# Tuning a minibinder against CpxP

A lone tryptophan, the only one in its chain, sits in a loop of CpxP, the cell-envelope stress modulator from Pectobacteriaceae. The binding site beside it combines loops with helices rich in methionine and arginine.

The target: MRQVSALSLVSLLVLGSSAAASETDNASKGIWSHDETATVTVSGHQGMFDGVRLTELQRQQMRDLMQLARQELPELNTNDVEVMHRLIIAEKFDEAAVRAQAEKMAQRQVVRQVEMAKVRNQMYNLLTSEQKQILAQKHQQRMESMRQQMDRVNQASARKQ

The starting design, a 79-residue minibinder with three helices: MDLDELFEKFKEFLEAFQELLEELLEKADPKNKEAIRKLAKAFIILKPQIYEELEFLYLKEYFSMTEEERRRYERRRRR

This is the structural model for those sequences.
């Protein structure tokens, strides 16, 4: 839990990025009925959908879910940072006010995390059994990588003490 | 730079930062090793949360494309 505030700030920084668009013509643009049933790989971008090819129907359904989720998530702003700052620099420490502000910020993060998880769950349940198995395999690979990173960090300490 | 490339670069940055922390831990003076180890361990736990946020941002942008934008974007990915 001590990492929640730092992660929220990192999330704000990422939202400021925008992708530059570039266009490349190719031969597939004239085949509309193939596009409706064609699969699209989402791999390389996302942990949850890494290695999964979505049908056109799945993509449309996921677009609808994501647009609904956008309506439920609060806009990002700096007000909480400013309010906490003013409480910190006050001549008297007001523990009740600081606690109330901290709880408010934490509750907003809870609501946000629940809504993000809800959307991910809804998208996951649009997948076929084969697509879900691909994601399970990728998840295991990520957990193994994280375990190996932790082992290296722990062992580096043991070698040089 | 397109959306895929942007997020791949962010992923590359996060992995490179992990590698830097491991290098710093290996080379650190004994007095500093514990602090650097705590930072490296914290980042290993934090990194998946950052990936979750990046994924959500990516999905928002990918699924907000118009049909024309999406078809153009998908043509680039197939190359």
């Amino acid at each position: 839990m001590r990492q929640v505030s730092a992660l929220s700030l990192v999330s704000l920084l990422v939202l400021g990025s925008s992708a530059a668009a570039s266009e490349t013509d190719n031969a597939s643009k004239g085949i509309w009925s193939h596009d409706e049933t064609a699969t699209v790989t989402v791999s390389g971008h996302q942990g949850m959908f890494d290695g999964v090819r979505l049908t056109e129907l799945q993509r449309q359904q996921m677009r609808d879910l994501m647009q609904l989720a956008r309506q439920e998530l609060p806009e990002l702003n700096t007000n909480d940072v400013e309010v906490m700052h003013r409480l910190i620099i006050a001549e008297k420490f007001d523990e009740a006010a600081v606690r109330a502000q901290a709880e408010k910020m934490a509750q907003r993060q809870v609501v946000r995390q629940v809504e993000m998880a809800k959307v991910r769950n809804q998208m996951y349940n649009l997948l076929t059994s084969e697509q879900k198995q691909i994601l399970a395999q990728k998840h295991q690979q990520r957990m193994e990588s994280m375990r190996q990173q932790m082992d290296r960090v722990n062992q580096a300490s043991a070698r040089k003490q | 730079m397109d959306l895929d490339e942007l997020f791949e670069k962010f992923k590359e940055f996060l992995e490179a930062f992990q590698e830097l922390l491991e290098e710093l831990l290996e080379k650190a003076d004994p007095k500093n090793k514990e602090a650097i180890r705590k930072l490296a361990k914290a980042f290993i736990i934090l990194k998946p949360q950052i990936y979750e946020e990046l994924e959500f941002l990516y999905l928002k942008e990918y699924f907000s494309m118009t049909e024309e934008e999406r078809r153009r974007y998908e043509r680039r990915r197939r190359r």

Each step changes the best binder so far, the incumbent, and is judged against it. All structures and outcomes are computed, and none has been confirmed by experiment. Target residues are identified as such, and all others are the binder's.

## 1. Phe63Glu, Arg70Trp and Arg75Asn

With these three changes, the design is predicted to bind worse. Phe63 lies against the target's Arg59, Met62, Arg63 and Met123, and Arg70 forms a salt bridge with its Glu56. Arg75 has no stable partner. The variant cannot be placed reliably, but burying a charge among methionines is a plausible cost.

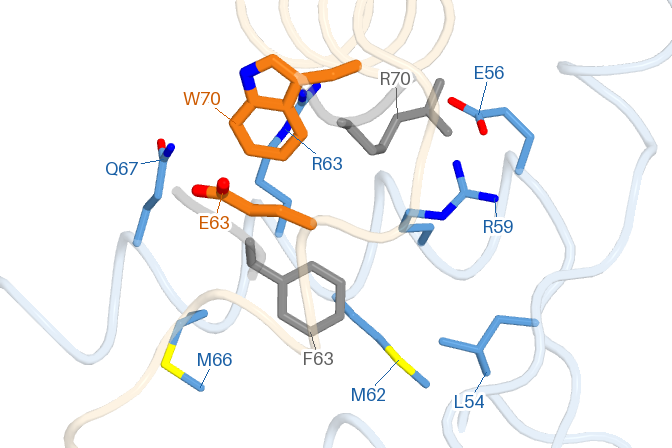
Phe63Glu and Arg70Trp, overlaid on the earlier pose near the target's Glu56, Arg59 and Met62, with old side chains gray, new ones orange and target residues blue. The close-ups each come from a single predicted structure, whose polar contacts are dashed; some don't hold up in repeat predictions, and the text doesn't count them.

## 2. Ile44Phe, Phe63Gln and Arg71Val

Computed binding goes down sharply. Ile44 normally nestles against the target's Met146, Gln149, Met150 and Val153, while Arg71 only grazes CpxP. With Phe63 also replaced, two hydrophobic contact points change at once. No dependable pose emerges to show which matters more.

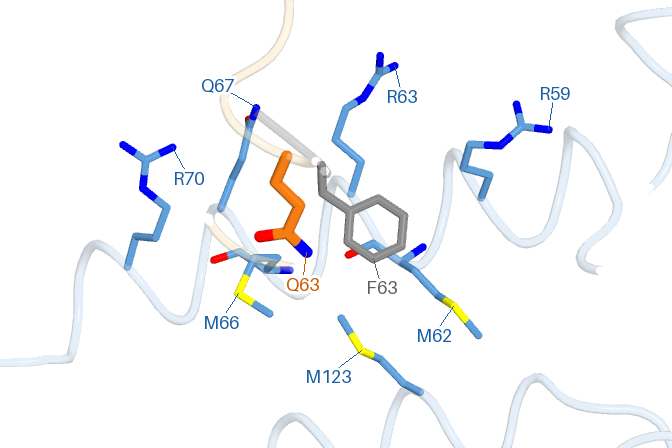
Phe63Gln, overlaid on the earlier pose near the target's Met62, Arg63 and Met123.

## 3. Ile45Phe and Pro48Glu

This pair outperforms the incumbent in silico. Ile45 reaches only the target's Met150, whereas Phe45 spans its Met146 too, and aromatic rings pair well with methionine. Pro48 hardly meets CpxP, but Glu48 rests on the target's Met146 and forms a salt bridge with its Arg142. Either change could explain the gain, and both are carried forward.

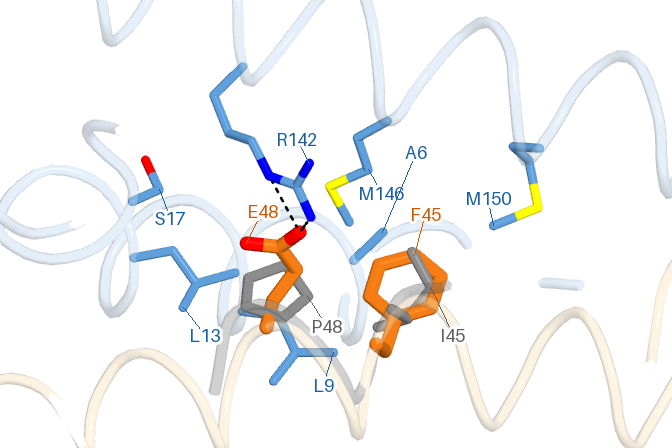
Ile45Phe and Pro48Glu by the target's Arg142, Met146 and Met150, with the old binder overlaid on the new pose.

## 4. Ala40Tyr and Glu55Tyr

The two tyrosines make the modelled interaction much weaker. Ala40 sits against the target's Val153, and Glu55 engages its Met48 backbone and Arg120. The variant's pose is uncertain, though a large ring may simply not fit where alanine does.

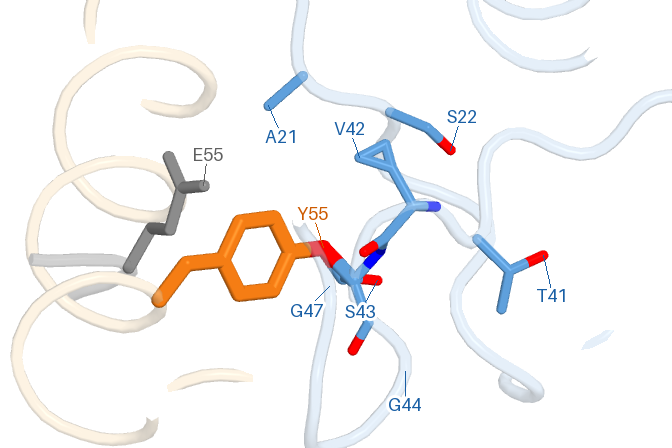
Glu55Tyr near the target's Val42, Ser43 and Gly47.

## 5. Lys41Arg, Gln49Gly and Glu74Tyr

Computed binding holds about level. Arg41 keeps the lysine's contact with the target's Met150 and hydrogen bond to its Asn154, but loses its Val153. Tyr74 gains the target's Val40 and Thr41 backbone, and position 49 has no stable partner either way. The new contacts bring no net benefit, so the incumbent stays.

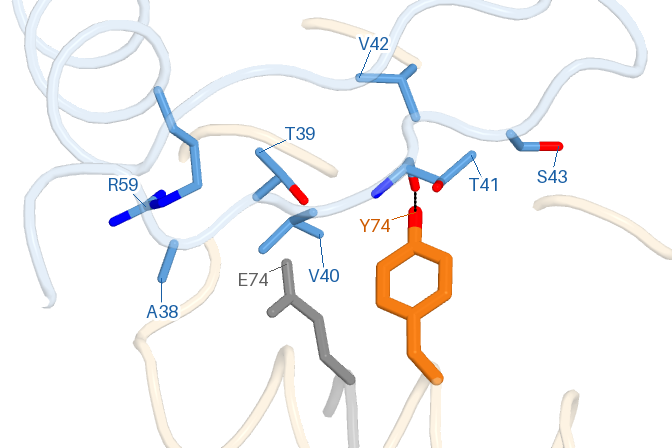
Glu74Tyr beside the target's Val40 and Thr41.

## 6. Glu48Ser and Glu53Asp

Here the variant underperforms in silico. Ser48 gives up the salt bridge to the target's Arg142 and the contact with its Met146. Asp53 still pairs with the target's Arg112 but leaves its Met116. As the pose shifts, Phe45 loses both methionine partners, suggesting that these shorter side chains unsettle the neighboring packing.

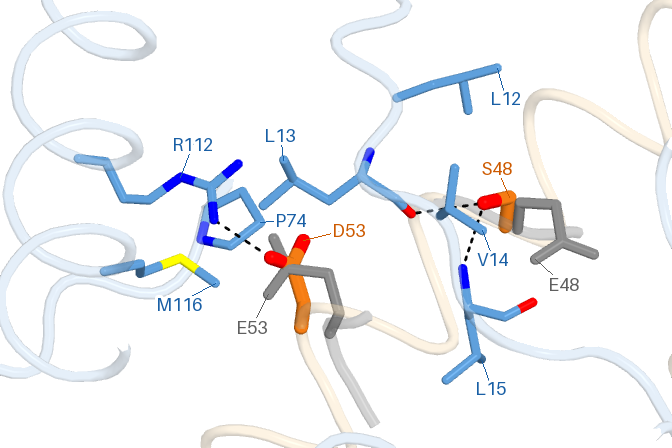
Glu48Ser and Glu53Asp, with the target's Leu12, Val14, Pro74 and Arg112.

## 7. Glu15Gln, Glu48Asp and Phe63Leu

The result is predicted to bind far worse. Glu15 only brushes CpxP, so the likelier causes are the shorter reach of Asp48 toward the target's Arg142 and the missing ring at 63. No reliable pose is available to check, and the conservative look of these changes offers no protection.

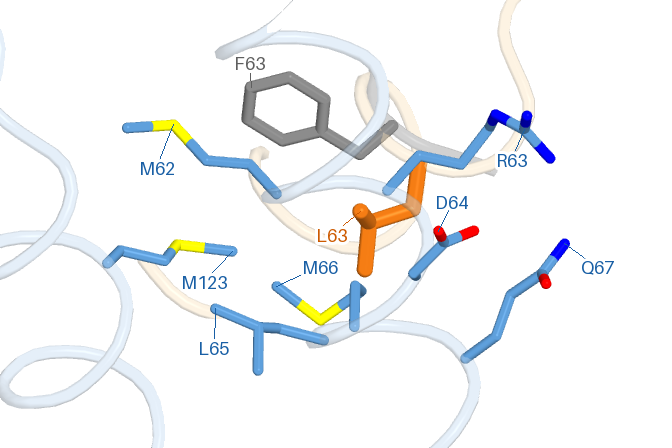
Phe63Leu, overlaid on the earlier pose near the target's Met62, Met66 and Met123.

## 8. Glu52Asp and Glu55His

The modelled interaction is essentially unchanged. Asp52 keeps a backbone hydrogen bond with the target's Arg120, while its salt bridge moves to the target's Arg142. His55 still touches the target's Gly47 but loses the glutamate's links to its Met48 and Arg120, which suggests these are dispensable. Neither change is kept.

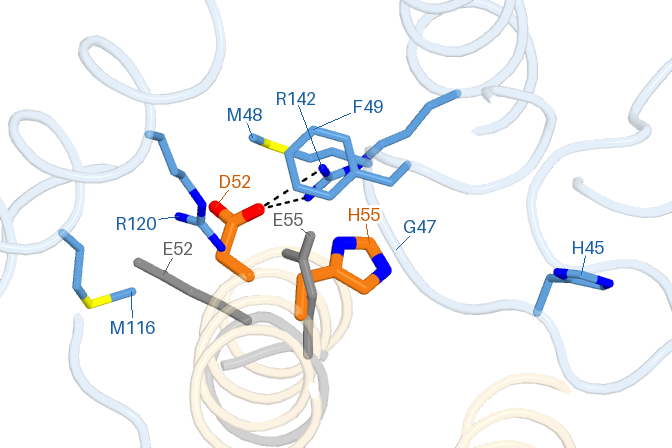
Glu52Asp and Glu55His among the target's Gly47, Arg120 and Arg142.

## 9. Glu52Asp and Leu59Asp

Computed binding goes up. Asp52 preserves both of the glutamate's links to the target's Arg120. Leu59 leans on the target's Phe49, whereas Asp59 settles against its Gly47 and Met48 and hydrogen-bonds to the latter's backbone. Exposed loop backbone suits a short polar side chain, which may explain the gain, though the pose also shifts and Lys11 finds the target's His45 backbone. Both changes join the incumbent.

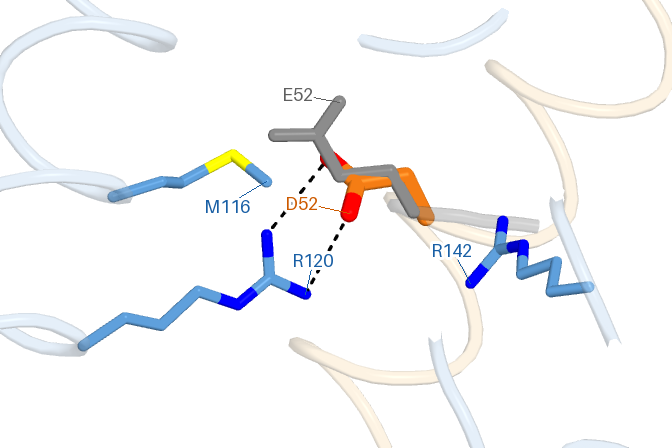
Glu52Asp by the target's Arg120 and Arg142, with the old binder overlaid on the new pose.

## 10. Lys11Ile, Glu55Gln and Arg76Gln

In silico, this trio roughly ties the incumbent and is set aside. Ile11 cannot make the lysine's hydrogen bond to the target's His45. Glu55, by now paired with the target's Arg142, becomes a glutamine that hydrogen-bonds to its Arg120. Position 76 has no lasting contact. Phe45 slips off its methionines while Gln18 gains the target's Gln149, so losses and gains may cancel.

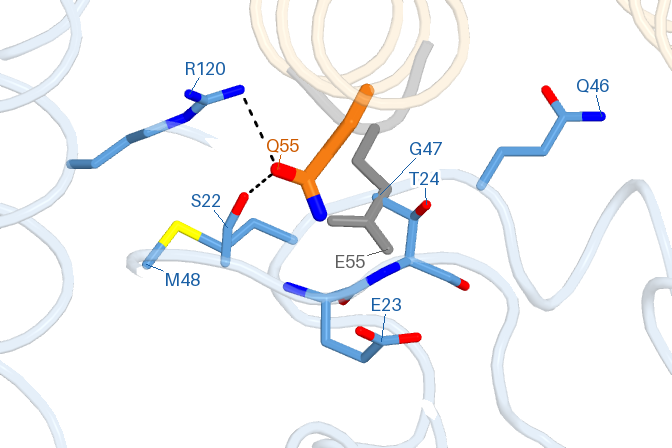
Glu55Gln beside the target's Gly47, Met48 and Arg120.

## 11. Glu26Arg, Lys41Leu and Glu55Asp

The modelled interaction gets stronger. Leu41 drops the lysine's hydrogen bond but offers a fully hydrophobic surface to the target's Met150 and Val153. Asp55 retains the salt bridge to the target's Arg142 and adds a hydrogen bond to its Gly47 backbone. Position 26 remains peripheral. The first two effects look useful, but credit cannot be divided, and all three changes go forward.

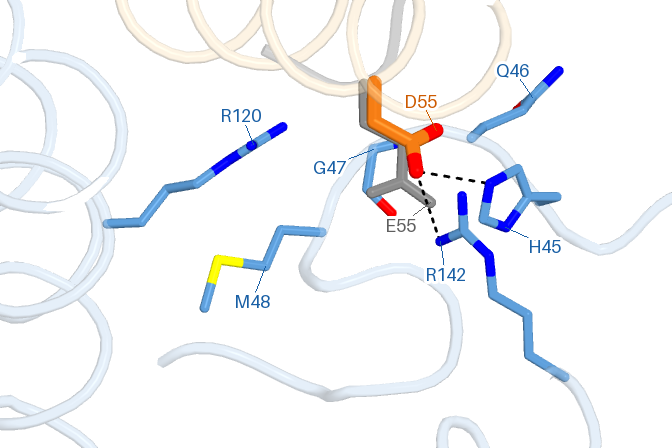
Glu55Asp near the target's Gly47 and Arg142.

## 12. Glu15Asp and Leu25Asn

Together these lower computed binding. Position 15 has no stable contact before or after. Leu25 covers the target's Val153, Ala156 and Ser157, while Asn25 instead hydrogen-bonds to its Val153 backbone and Ser157. Those bonds apparently fail to repay the lost packing, and Asp55 also loses its salt bridge.

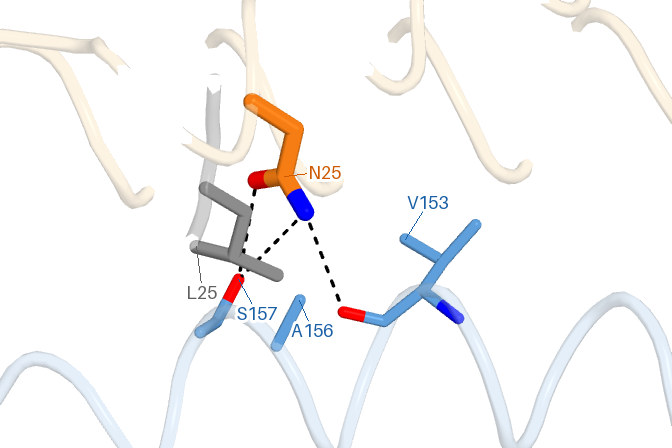
Leu25Asn against the target's Val153, Ala156 and Ser157.

## 13. Leu25Asn and Glu67Asp

This variant is predicted to bind worse. Asp67 exchanges an unfavorable approach to the target's Glu56 for a salt bridge with its Arg63. However, Asn25 ends up on the target's Trp32, and Gln18 and Glu22 abandon the target helix bearing Gln149 and Val153. Two setbacks sharing Leu25Asn suggest that leucine helps hold the first helix in place.

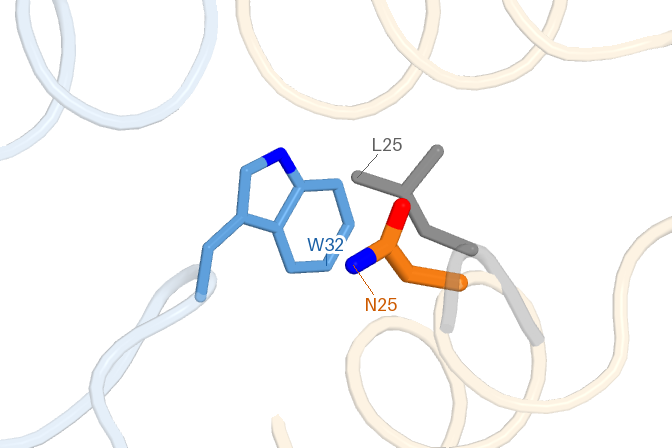
Leu25Asn by the target's Trp32, with the old binder overlaid on the new pose.

## 14. Leu41Pro and Phe45Met

The pair underperforms by a wide margin in silico. Pro41 loses the target's Met150 and Val153, and Met45 keeps only its Met146. Proline cannot donate a backbone hydrogen bond and may distort the second helix, which could explain why distant contacts from Lys11, Gln18 and Glu22 disappear too.

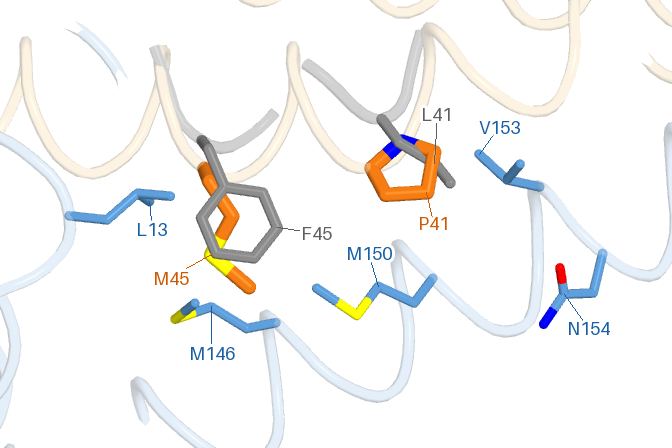
Leu41Pro and Phe45Met near the target's Met146, Met150 and Val153.

## 15. Leu24Phe and Arg70Val

Computed binding barely moves, and the incumbent stands. Position 24 has no stable partner in either form. Val70 loses the salt bridge with the target's Glu56 but still touches its Arg59, now without charge repulsion. Arginine's attraction and repulsion here may roughly cancel.

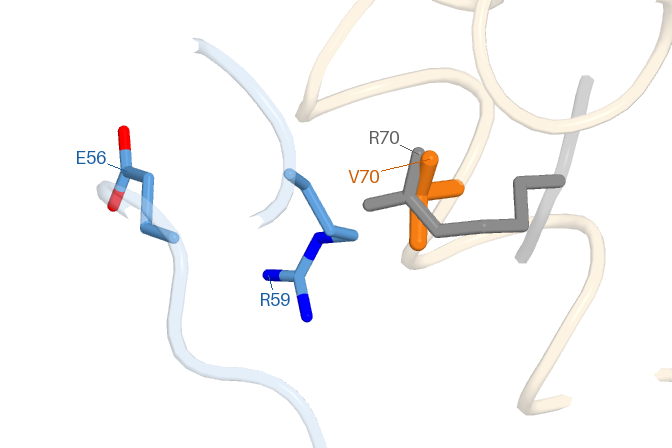
Arg70Val beside the target's Glu56 and Arg59.

## 16. Asp55Asn, Leu57Met and Arg70Leu

The design is predicted to bind about as well as before. Asn55 keeps the hydrogen bond to the target's Gly47 backbone without the salt bridge, so charge seems optional there. Met57 lets go of the target's Thr24, and Leu70 rests on its Arg59 just as valine does. None of the changes is adopted.

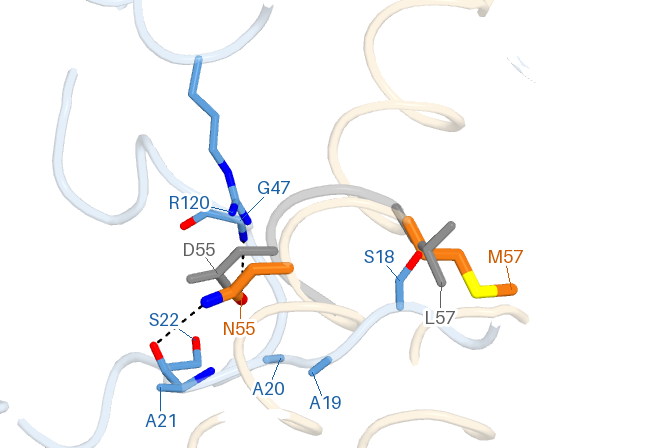
Asp55Asn and Leu57Met near the target's Ala21, Gly47 and Arg120.

## 17. Ala40Gln and Ile44Met

The modelled interaction becomes far weaker. Gln40 still touches the target's Val153, but Met44 loses its Met146, and Gln18, Glu22 and Lys33 shed contacts along the same target helix. As in step 4, extra bulk at 40 may pry the partners apart, although replacing the branched isoleucine could matter as much.

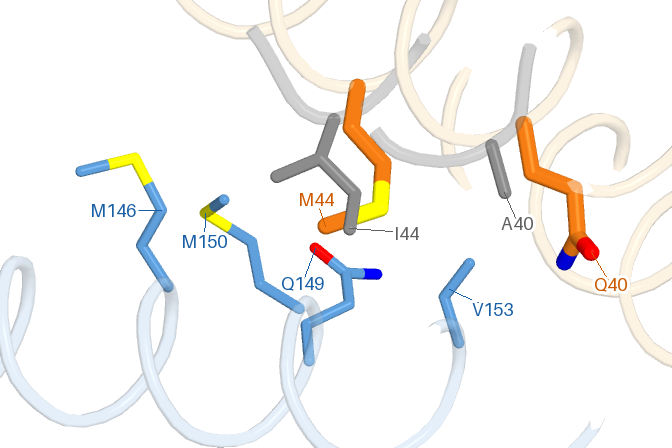
Ala40Gln and Ile44Met against the target's Met146, Gln149, Met150 and Val153.

## The overall best design

The incumbent from step 11 finishes on top, carrying Glu26Arg, Lys41Leu, Ile45Phe, Pro48Glu, Glu52Asp, Glu55Asp and Leu59Asp. It is predicted to bind far better than the starting design, with a confidently modelled interface.

Its sequence: MDLDELFEKFKEFLEAFQELLEELLRKADPKNKEAIRKLALAFIFLKEQIYDELDFLYDKEYFSMTEEERRRYERRRRR

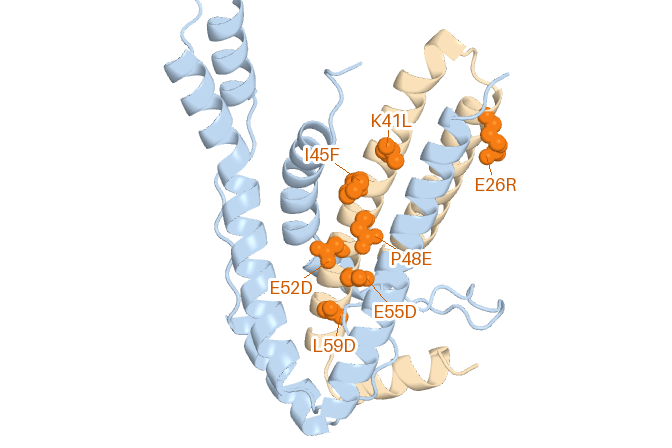
The final complex, with the target pale blue, the binder pale orange and side chains that differ from the start as orange spheres.

## What CpxP wants from a binder

The predictions favor close hydrophobic packing on the target's Met146, Met150 and Val153, supplied by Leu25, a small Ala40, Leu41, Ile44 and Phe45. They also favor keeping Phe63 against the target's Phe49, Leu54, Met62 and Met123. Every variant replacing it loses a reliable pose, though always alongside other changes.

Between these patches, the preferred design offers acids to the target's arginines: Glu48 to Arg142, Asp52 to Arg120 and Glu53 to Arg112. Short polar side chains at 55 and 59 suit the backbone of the target's Gly47 and Met48. Phe56 covers the target's Met66, Met116 and Val119, and Tyr58, Tyr62 and Tyr73 gather around its lone Trp32, but these positions go untested.

Position 70 tolerates valine or leucine, and 55 accepts several polar residues. The predictions argue against bulk at 40, proline at 41, asparagine at 25, a shorter side chain at 48, and replacing Ile44 or Phe63. Because changes always arrive in groups, each of these preferences remains an inference.